# A helical minibinder against a single-stranded DNA-binding protein from Haliotis

The target, a mitochondrial-like single-stranded DNA-binding protein or possibly one domain of it: MLRSLISRVVAPLSRRVGRRCMADFTGNASDMQVMRFEKSVNQVNLLGRLGRDAELRGSAEHPVVVFSMATNSVYTKQDGQTVSHVDWHRVSVFKPGLREKVAINLKKGDRVFVSGMLRYDEYVDSNENVQKSSTILASDLVNLTKRYLGSEDS

The starting binder, 64 residues long: QNIVEEYAQLFRQLPQQFARIFEIVREDYGDDEDLPEIMRKLLRTYRKNRRKLLRTFLSNLRAQ

Predicted starting complex, target first:
């Protein structure tokens, strides 16, 4: 399940198979060590609201639906002041089925829960500057907005 | 061992995080007739997260 569609395609094991560790005195042990590389956990769970309608992007061969969601937090500064803060999270949906459902149903202002993997990328913008971005690759999404649960949009 | 203690902490934290999510959703939707279905979906996601953590733990334990 977590190795759903998109992230599984880019899993570390896709870079497989090297004879890089002959120092372990066995070729099979070296291959098993590569396969035994320490696995990580990368999981983000967010409950928040959409800022804009979800948008279909990408190519016909690699479609993706993207949106941004806000989460609110409150913290106390060192001087005792309480500050409310809003963070905006970019979310990308590649998983077939979920992607189509989100494209149809997810609208500005919707209350949403997202579970997925945090990913960072670099790209060159139109001004030739290198920019860094993050996205959450959604594996699960629950639209908590009442209209979604019983009907299409208005 | 260290790996066992680290994962024990993660196995405690995951349900606490989801309990927080469940509490917020329950407060927001109180008597809403759709709340049981919403909770069922969130619980399913929790179980998927838990399964992933367990697999990762067992894989890393075996590699030691």
């Amino acid at each position: 399940m977590l190795r759903s569609l998109i992230s599984r395609v880019v899993a570390p094991l896709s870079r497989r198979v090297g004879r890089r560790c002959m120092a372990d005195f066995t070729g099979n042990a070296s291959d098993m060590q590569v396969m035994r590389f320490e696995k990580s956990v990368n999981q983000v769970n967010l409950l928040g609201r959409l800022g804009r309608d979800a948008e279909l992007r990408g190519s016909a061969e690699h479609p993706v639906v993207v949106f941004s969601m806000a989460t609110n937090s409150v913290y106390t500064k060192q001087d005792g002041q309480t500050v409310s803060h809003v963070d905006w999270h970019r979310v990308s949906v590649f998983k077939p089925g979920l992607r189509e459902k989100v494209a149809i149903n997810l609208k500005k202002g919707d209350r949403v829960f997202v579970s997925g993997m945090l990913r960072y990328d670099e790209y060159v913008d139109s001004n030739e500057n290198v920019q860094k971005s993050s996205t959450i690759l959604a594996s699960d999404l629950v639209n908590l907005t009442k209209r979604y649960l019983g009907s299409e949009d208005s | 061992q260290n790996i066992v203690e680290e994962y024990a902490q993660l196995f405690r934290q995951l349900p606490q995080q989801f309990a927080r999510i469940f509490e917020i959703v329950r407060e927001d939707y109180g008597d809403d007739e759709d709340l049981p279905e919403i909770m069922r979906k969130l619980l399913r996601t929790y179980r998927k997260n838990r399964r992933k953590l367990l697999r990762t733990f067992l894989s890393n334990l075996r590699a030691q």

The site is a patch of β-strands and neighbouring loops. The target's L47, F113, V142 and L144 offer hydrophobic surface, Q43, N45 and S115 offer hydrogen bonds, and R111, D140 and K146 carry charges.

The binder lays two helices across this patch. In helix 1, F18 and I21 rest on target F113, Q17 hydrogen-bonds to target N45, and D28 pairs with target R111. Helix 2 brings L42 and T45 to target F113 and N49 to the polar group, then runs on to the loop around target K39.

Nothing here is measured in a laboratory: the structures and the effect of every change are computer predictions. Each mutant is made from, and compared with, the best design so far, called the parent. All changes are in the binder.

## Q17N/V25A/E33D

In this model, Q17N/V25A/E33D appears to leave the binder worse at binding the target. In the parent, Q17 hydrogen-bonds to target N45, V25 leans on target L144, and loop residue E33 has no lasting partner. Asparagine and alanine may be too short to preserve those contacts, but the mutant cannot be placed reliably, and no change can be singled out. The starting design remains the parent.

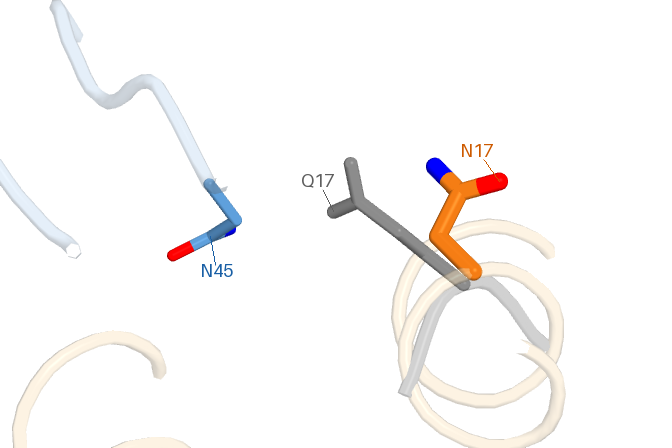
Q17N near target N45, with the mutant laid onto the parent's pose; the old side chain is gray, the new one orange and the target's residues blue. Each close-up shows one of several predicted models, with close polar atoms joined by dashes; the text goes by what most predictions agree on, which may be fewer bonds.

## N49Q

Once N49Q is made, the binder is predicted to grip the target more tightly than the parent does. Glutamine keeps the contact with target Q43 and the hydrogen bond to target N45, but gives up the bond to target S115. The pose shifts, bringing binder Y7 against target V41 and taking binder T56 off target S40. The longer amide may let the helices settle more comfortably, even at the cost of a hydrogen bond. This mutant becomes the parent.

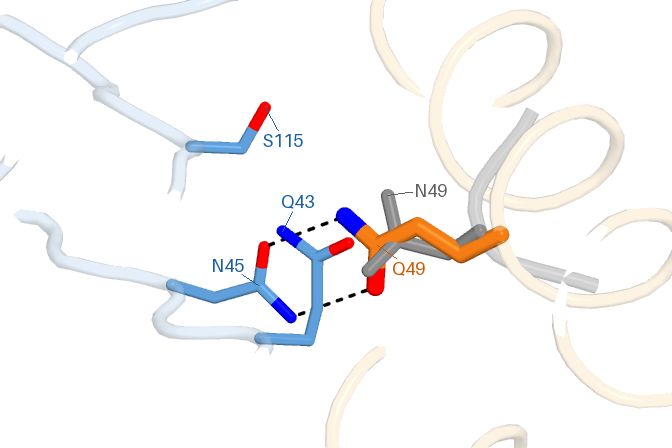
N49Q among target Q43, N45 and S115.

## L58R

With L58R, predicted target binding is preserved. Neither leucine nor arginine at this helix 2 position makes a steady contact with the target, which probably explains why a new charge matters so little. Elsewhere, binder D32 settles against target K146 without evident benefit. The parent stays.

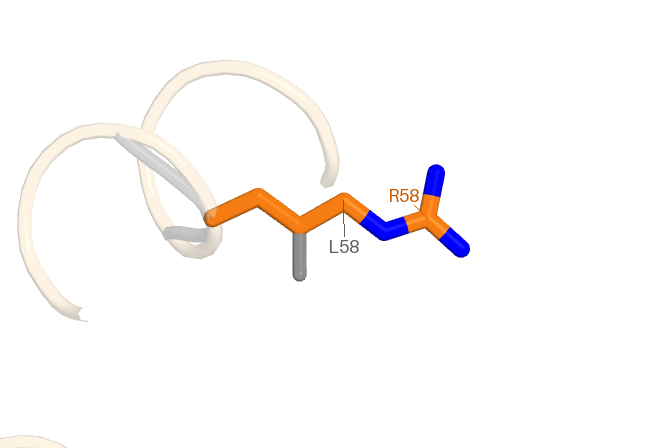
L58R, with the parent laid onto the new pose and no target residue close enough to draw.

## L54M

If the binder takes on L54M, its predicted engagement with the target is essentially unchanged. One hydrophobic side chain replaces another in helix 2, and neither engages the target consistently. The change is not kept.

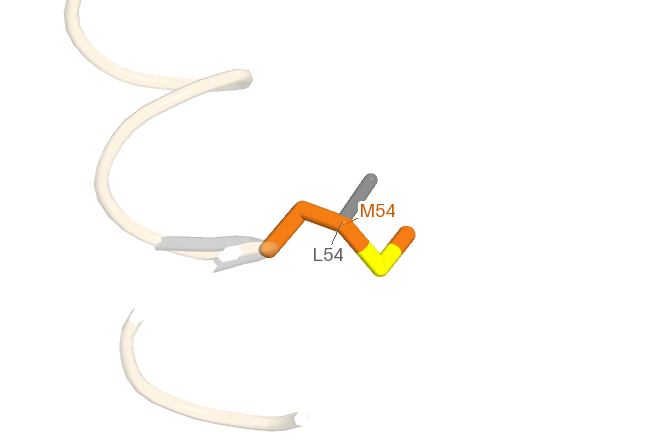
L54M, with the parent laid onto the new pose and no target residue near enough to show.

## V25M/L42Q/N60H

The model suggests that V25M/L42Q/N60H leaves the binder far worse at binding. In the parent, V25 grazes target L47 and L144, L42 lies against target F113, and N60 hydrogen-bonds to the backbone of target K39. The mutant has no dependable pose. Putting a polar amide against an aromatic ring where leucine sat is a plausible cost, though either of the other changes could contribute. All three are dropped.

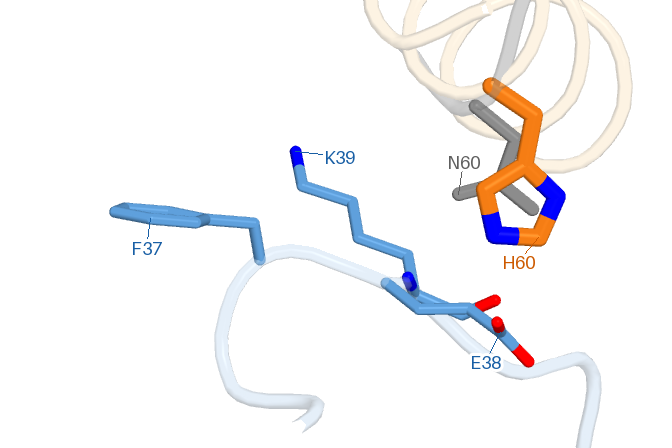
N60H beside target F37, E38 and K39, with the mutant laid onto the parent's pose.

## Q17R

Once Q17R is made, the binder is expected to hold the target more loosely than the parent does. Glutamine lies against target N45 and hydrogen-bonds to it, whereas arginine finds no steady partner. The pose shifts, and binder Y29 leaves target L149. Since this change stands alone, it suggests that target N45 is better served by the neutral amide than by a longer, charged side chain. Q17 stays.

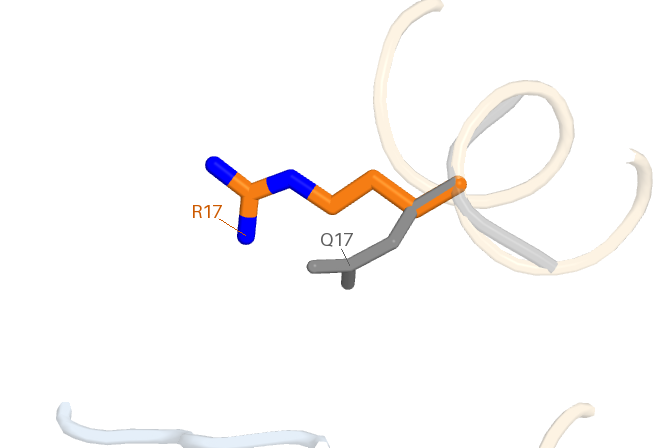
Q17R, with the parent laid onto the new pose and no target residue within drawing range.

## I3L/D28E/T45I

With I3L/D28E/T45I, predicted target binding is greatly enhanced. Position 3 has no steady target contact before or after, and E28 keeps the salt bridge that aspartate made with target R111. I45 retains threonine's contact with target F113 and also reaches target D140.

Replacing a hydroxyl with hydrocarbon should suit the aromatic ring, and glutamate gives the salt bridge more reach. Both also favor a helix more than the residues they replace, but the gain belongs to the set as a whole. It comes even though the shifted pose takes binder Y29 and I38 off target L149 and brings binder K48 near the like charge of target K95. All three changes pass into the new parent.

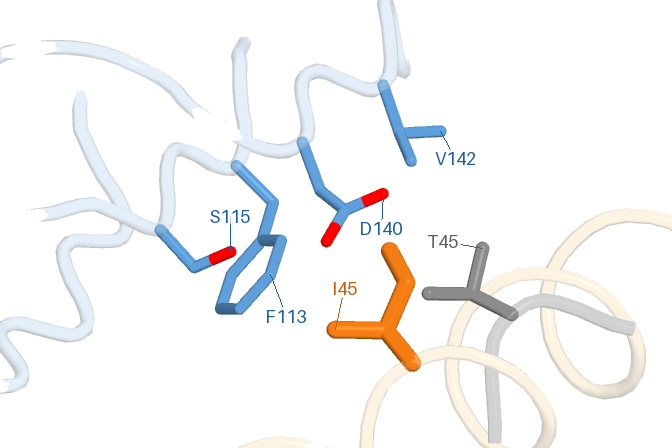
T45I with target F113, S115, D140 and V142.

## Y29L

If the binder takes on Y29L, its predicted engagement with the target is enhanced. Tyrosine, in helix 1, hydrogen-bonds to the backbone of target L144 and rests against target L144 and K146. Leucine only brushes target L144, and the pose shifts. These thinner contacts do not explain the gain, although a smaller side chain may let the rest of the interface seat better. Y29L is carried forward.

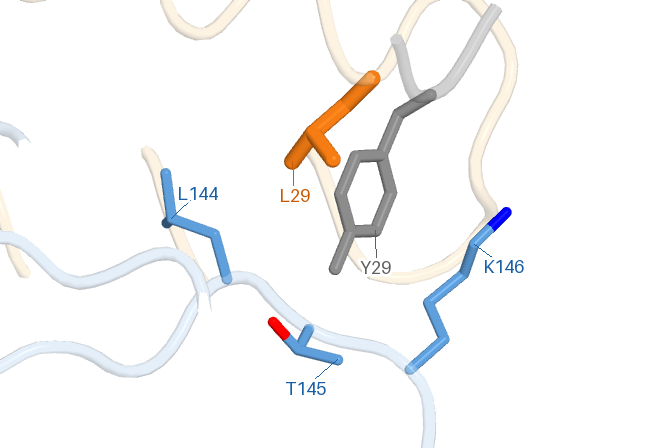
Y29L near target L144, T145 and K146.

## D32S/Q49N/A63L

In this model, D32S/Q49N/A63L appears to weaken binding. S32 loses aspartate's faint contact with target K146, while L63 makes a new one with target E38. N49 recovers the hydrogen bond to target S115, and the shifted pose puts binder T56 against target V41. The added contacts bring no net benefit. The result agrees with the earlier preference for glutamine at 49, though that change is not isolated here. The parent is retained.

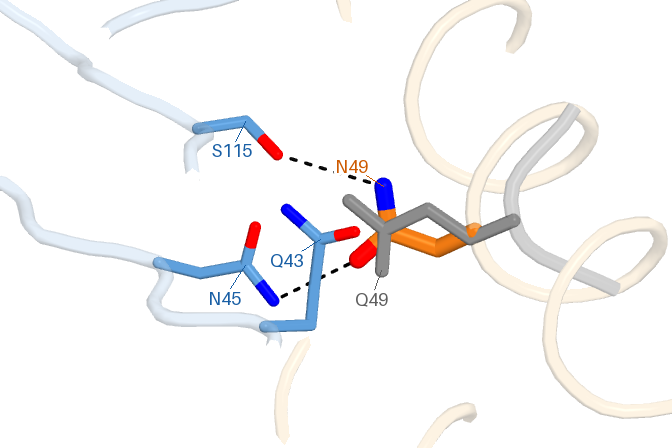
Q49N among target Q43, N45 and S115.

## Y7F/K48R/Q49R

Once Y7F/K48R/Q49R is made, the modelled grip is far looser than the parent's. F7 still meets target V41, and R48 keeps the salt bridge to target D140 without lysine's close approach to target K95. In the shifted pose, R49 hydrogen-bonds to target S115 and S139 and also pairs with target D140, but the bond to target N45 is gone.

These contacts look attractive and do not readily explain so large a loss. Adjacent arginines may crowd the polar patch, or the bond to target N45 may be worth more than its replacements. None of the changes is kept.

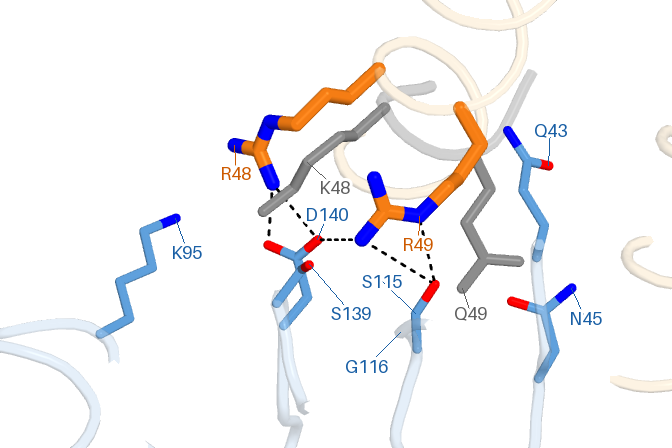
K48R and Q49R, with target residues including Q43, N45, K95, S115, S139 and D140.

## E6L/I21F/Q49S

With E6L/I21F/Q49S, predicted target binding is sharply diminished. Position 6 has no steady target contact in either form. Where I21 touches target F113, the larger F21 also spreads onto target N45 and L47. S49 only skims target Q43 and S115 and loses the hydrogen bond to target N45. The pose shifts, perhaps because the ring is too bulky, the serine too short, or both. The parent stands.

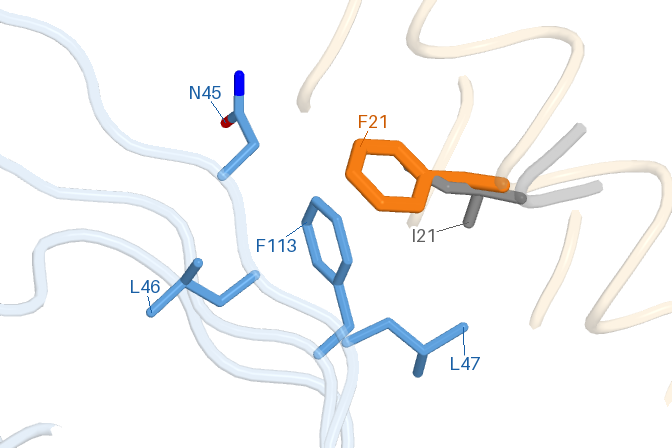
I21F with target N45, L46, L47 and F113.

## E6K/E28W/I45Y

If the binder takes on E6K/E28W/I45Y, its predicted engagement is severely impaired. E6 has no regular partner in the parent, but E28 pairs with target R111 and I45 fits against target F113 and D140. Tryptophan cannot form that salt bridge, and tyrosine may overfill the space isoleucine occupies. With no trustworthy pose for the mutant, these remain inferences. The set is discarded.

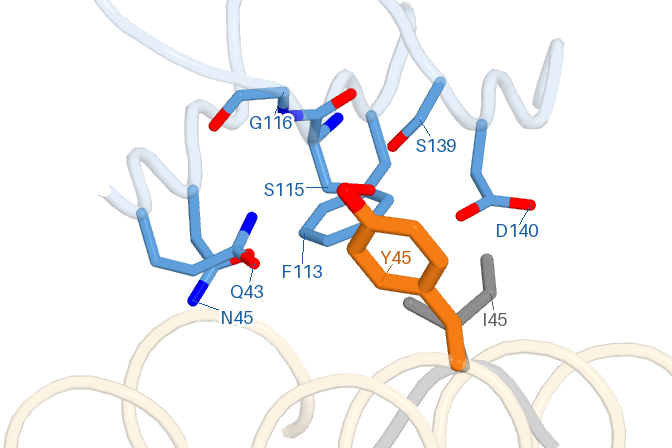
I45Y near target residues including N45, F113, S115 and D140, with the mutant laid onto the parent's pose.

## F18H/E28D/K41H

The model suggests that F18H/E28D/K41H leaves the binder much worse at binding, and it offers no reliable placement. In the parent, F18 covers target N45 and F113, E28 pairs with target R111, and K41 lies along target V142. Histidine is more polar than phenylalanine and lacks lysine's long hydrocarbon stem, so both nonpolar contacts may suffer. Aspartate at 28 reached target R111 in earlier designs, making it a less obvious cause. The parent is unchanged.

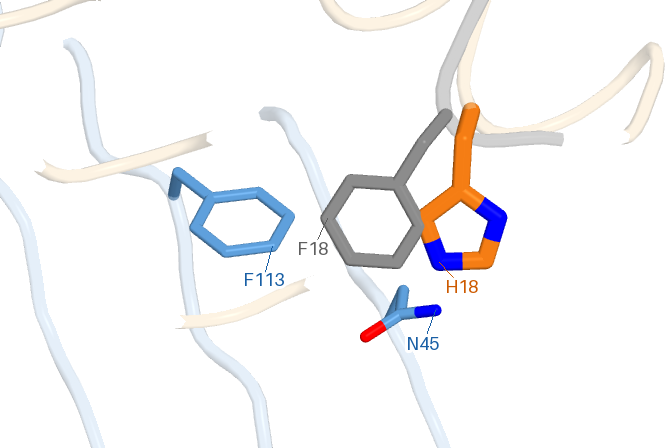
F18H beside target N45 and F113.

## R62F

Once R62F is made, the binder is predicted to grip about as tightly as the parent does. The pose shifts, but neither side chain at this position near the end of helix 2 holds a steady target contact. A hydrophobic ring presumably gains little without a surface to cover. R62 stays.

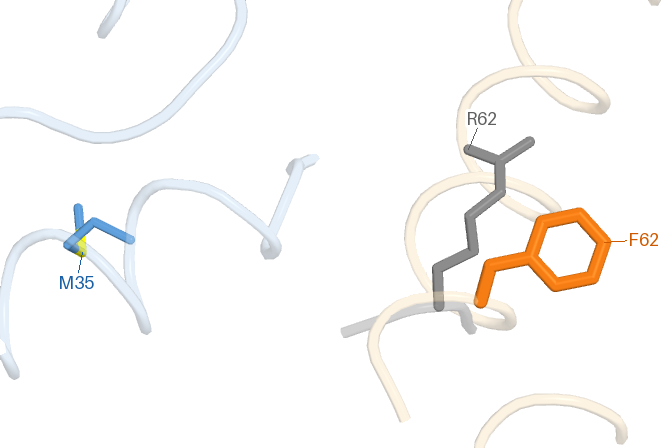
R62F with target M35.

## N2H

With N2H, target binding is preserved in the model. The position lies at the start of helix 1, and although the pose moves, histidine finds no lasting partner, just as asparagine finds none. The change is not adopted.

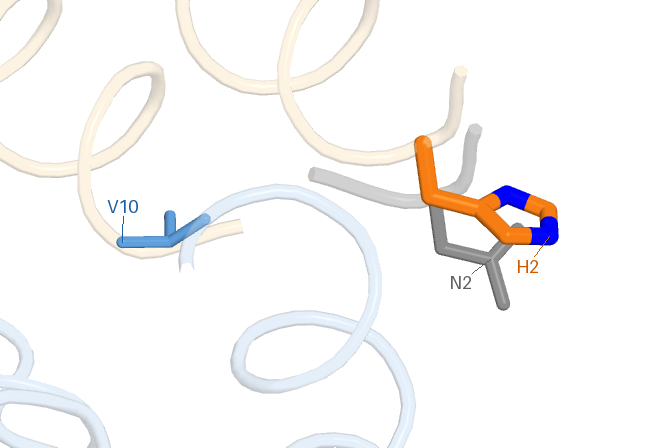
N2H with target V10.

## L42I

If the binder takes on L42I, its engagement with the target is predicted to stay about the same. Leucine touches target F113 and V142, while isoleucine, in a shifted pose, keeps only the F113 contact. Hydrophobic cover for that ring may matter more here than the exact branching of the side chain. The parent keeps L42.

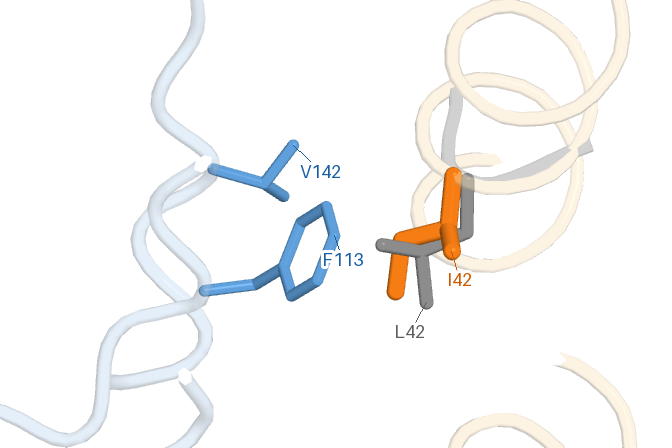
L42I with target F113 and V142, the parent laid onto the new pose.

## The resulting design

The best design overall carries I3L/D28E/Y29L/T45I/Q49 in place of the starting residues, the last of these from N49Q. It is predicted to bind far better than the starting binder, and its interface is modelled with confidence.

Its sequence: QNLVEEYAQLFRQLPQQFARIFEIVREELGDDEDLPEIMRKLLRIYRKQRRKLLRTFLSNLRAQ

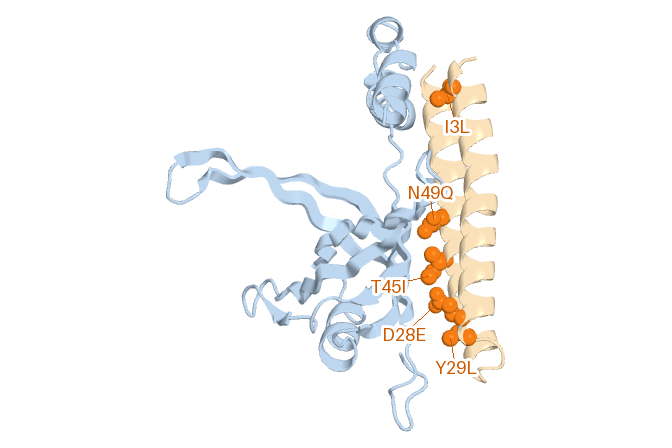
The whole final complex, with the target pale blue, the binder pale orange and the side chains that differ from the start as orange spheres.

## What this target wants from a binder

The predictions favor a hydrophobic core around target F113, built from binder F18, I21, L42 and I45, with isoleucine also tolerated at 42. Binder I24, V25, I38 and K41 extend this cover over target L47, L144 and V142. At 29, leucine is preferred to tyrosine.

Beside the core, the predictions favor glutamines at binder positions 17 and 49, both hydrogen-bonded to target N45. These preferences have support from single changes. At the edges, the best design pairs E28 with target R111 and K48 with target D140, rests Y7 on target V41, and holds target K39 with T56, S59 and N60.

The clearest thing to avoid is arginine at 17. Larger aromatics at 21 or 45, more polar residues at 18 or 42, loss of the acid at 28, and arginine or serine at 49 also warrant caution, although each appears only alongside other changes. The substitutions tried at 2, 54, 58 and 62, which lack steady target contacts, make little predicted difference. Throughout, a good fit around target F113 and N45 seems a better guide than simply adding contacts.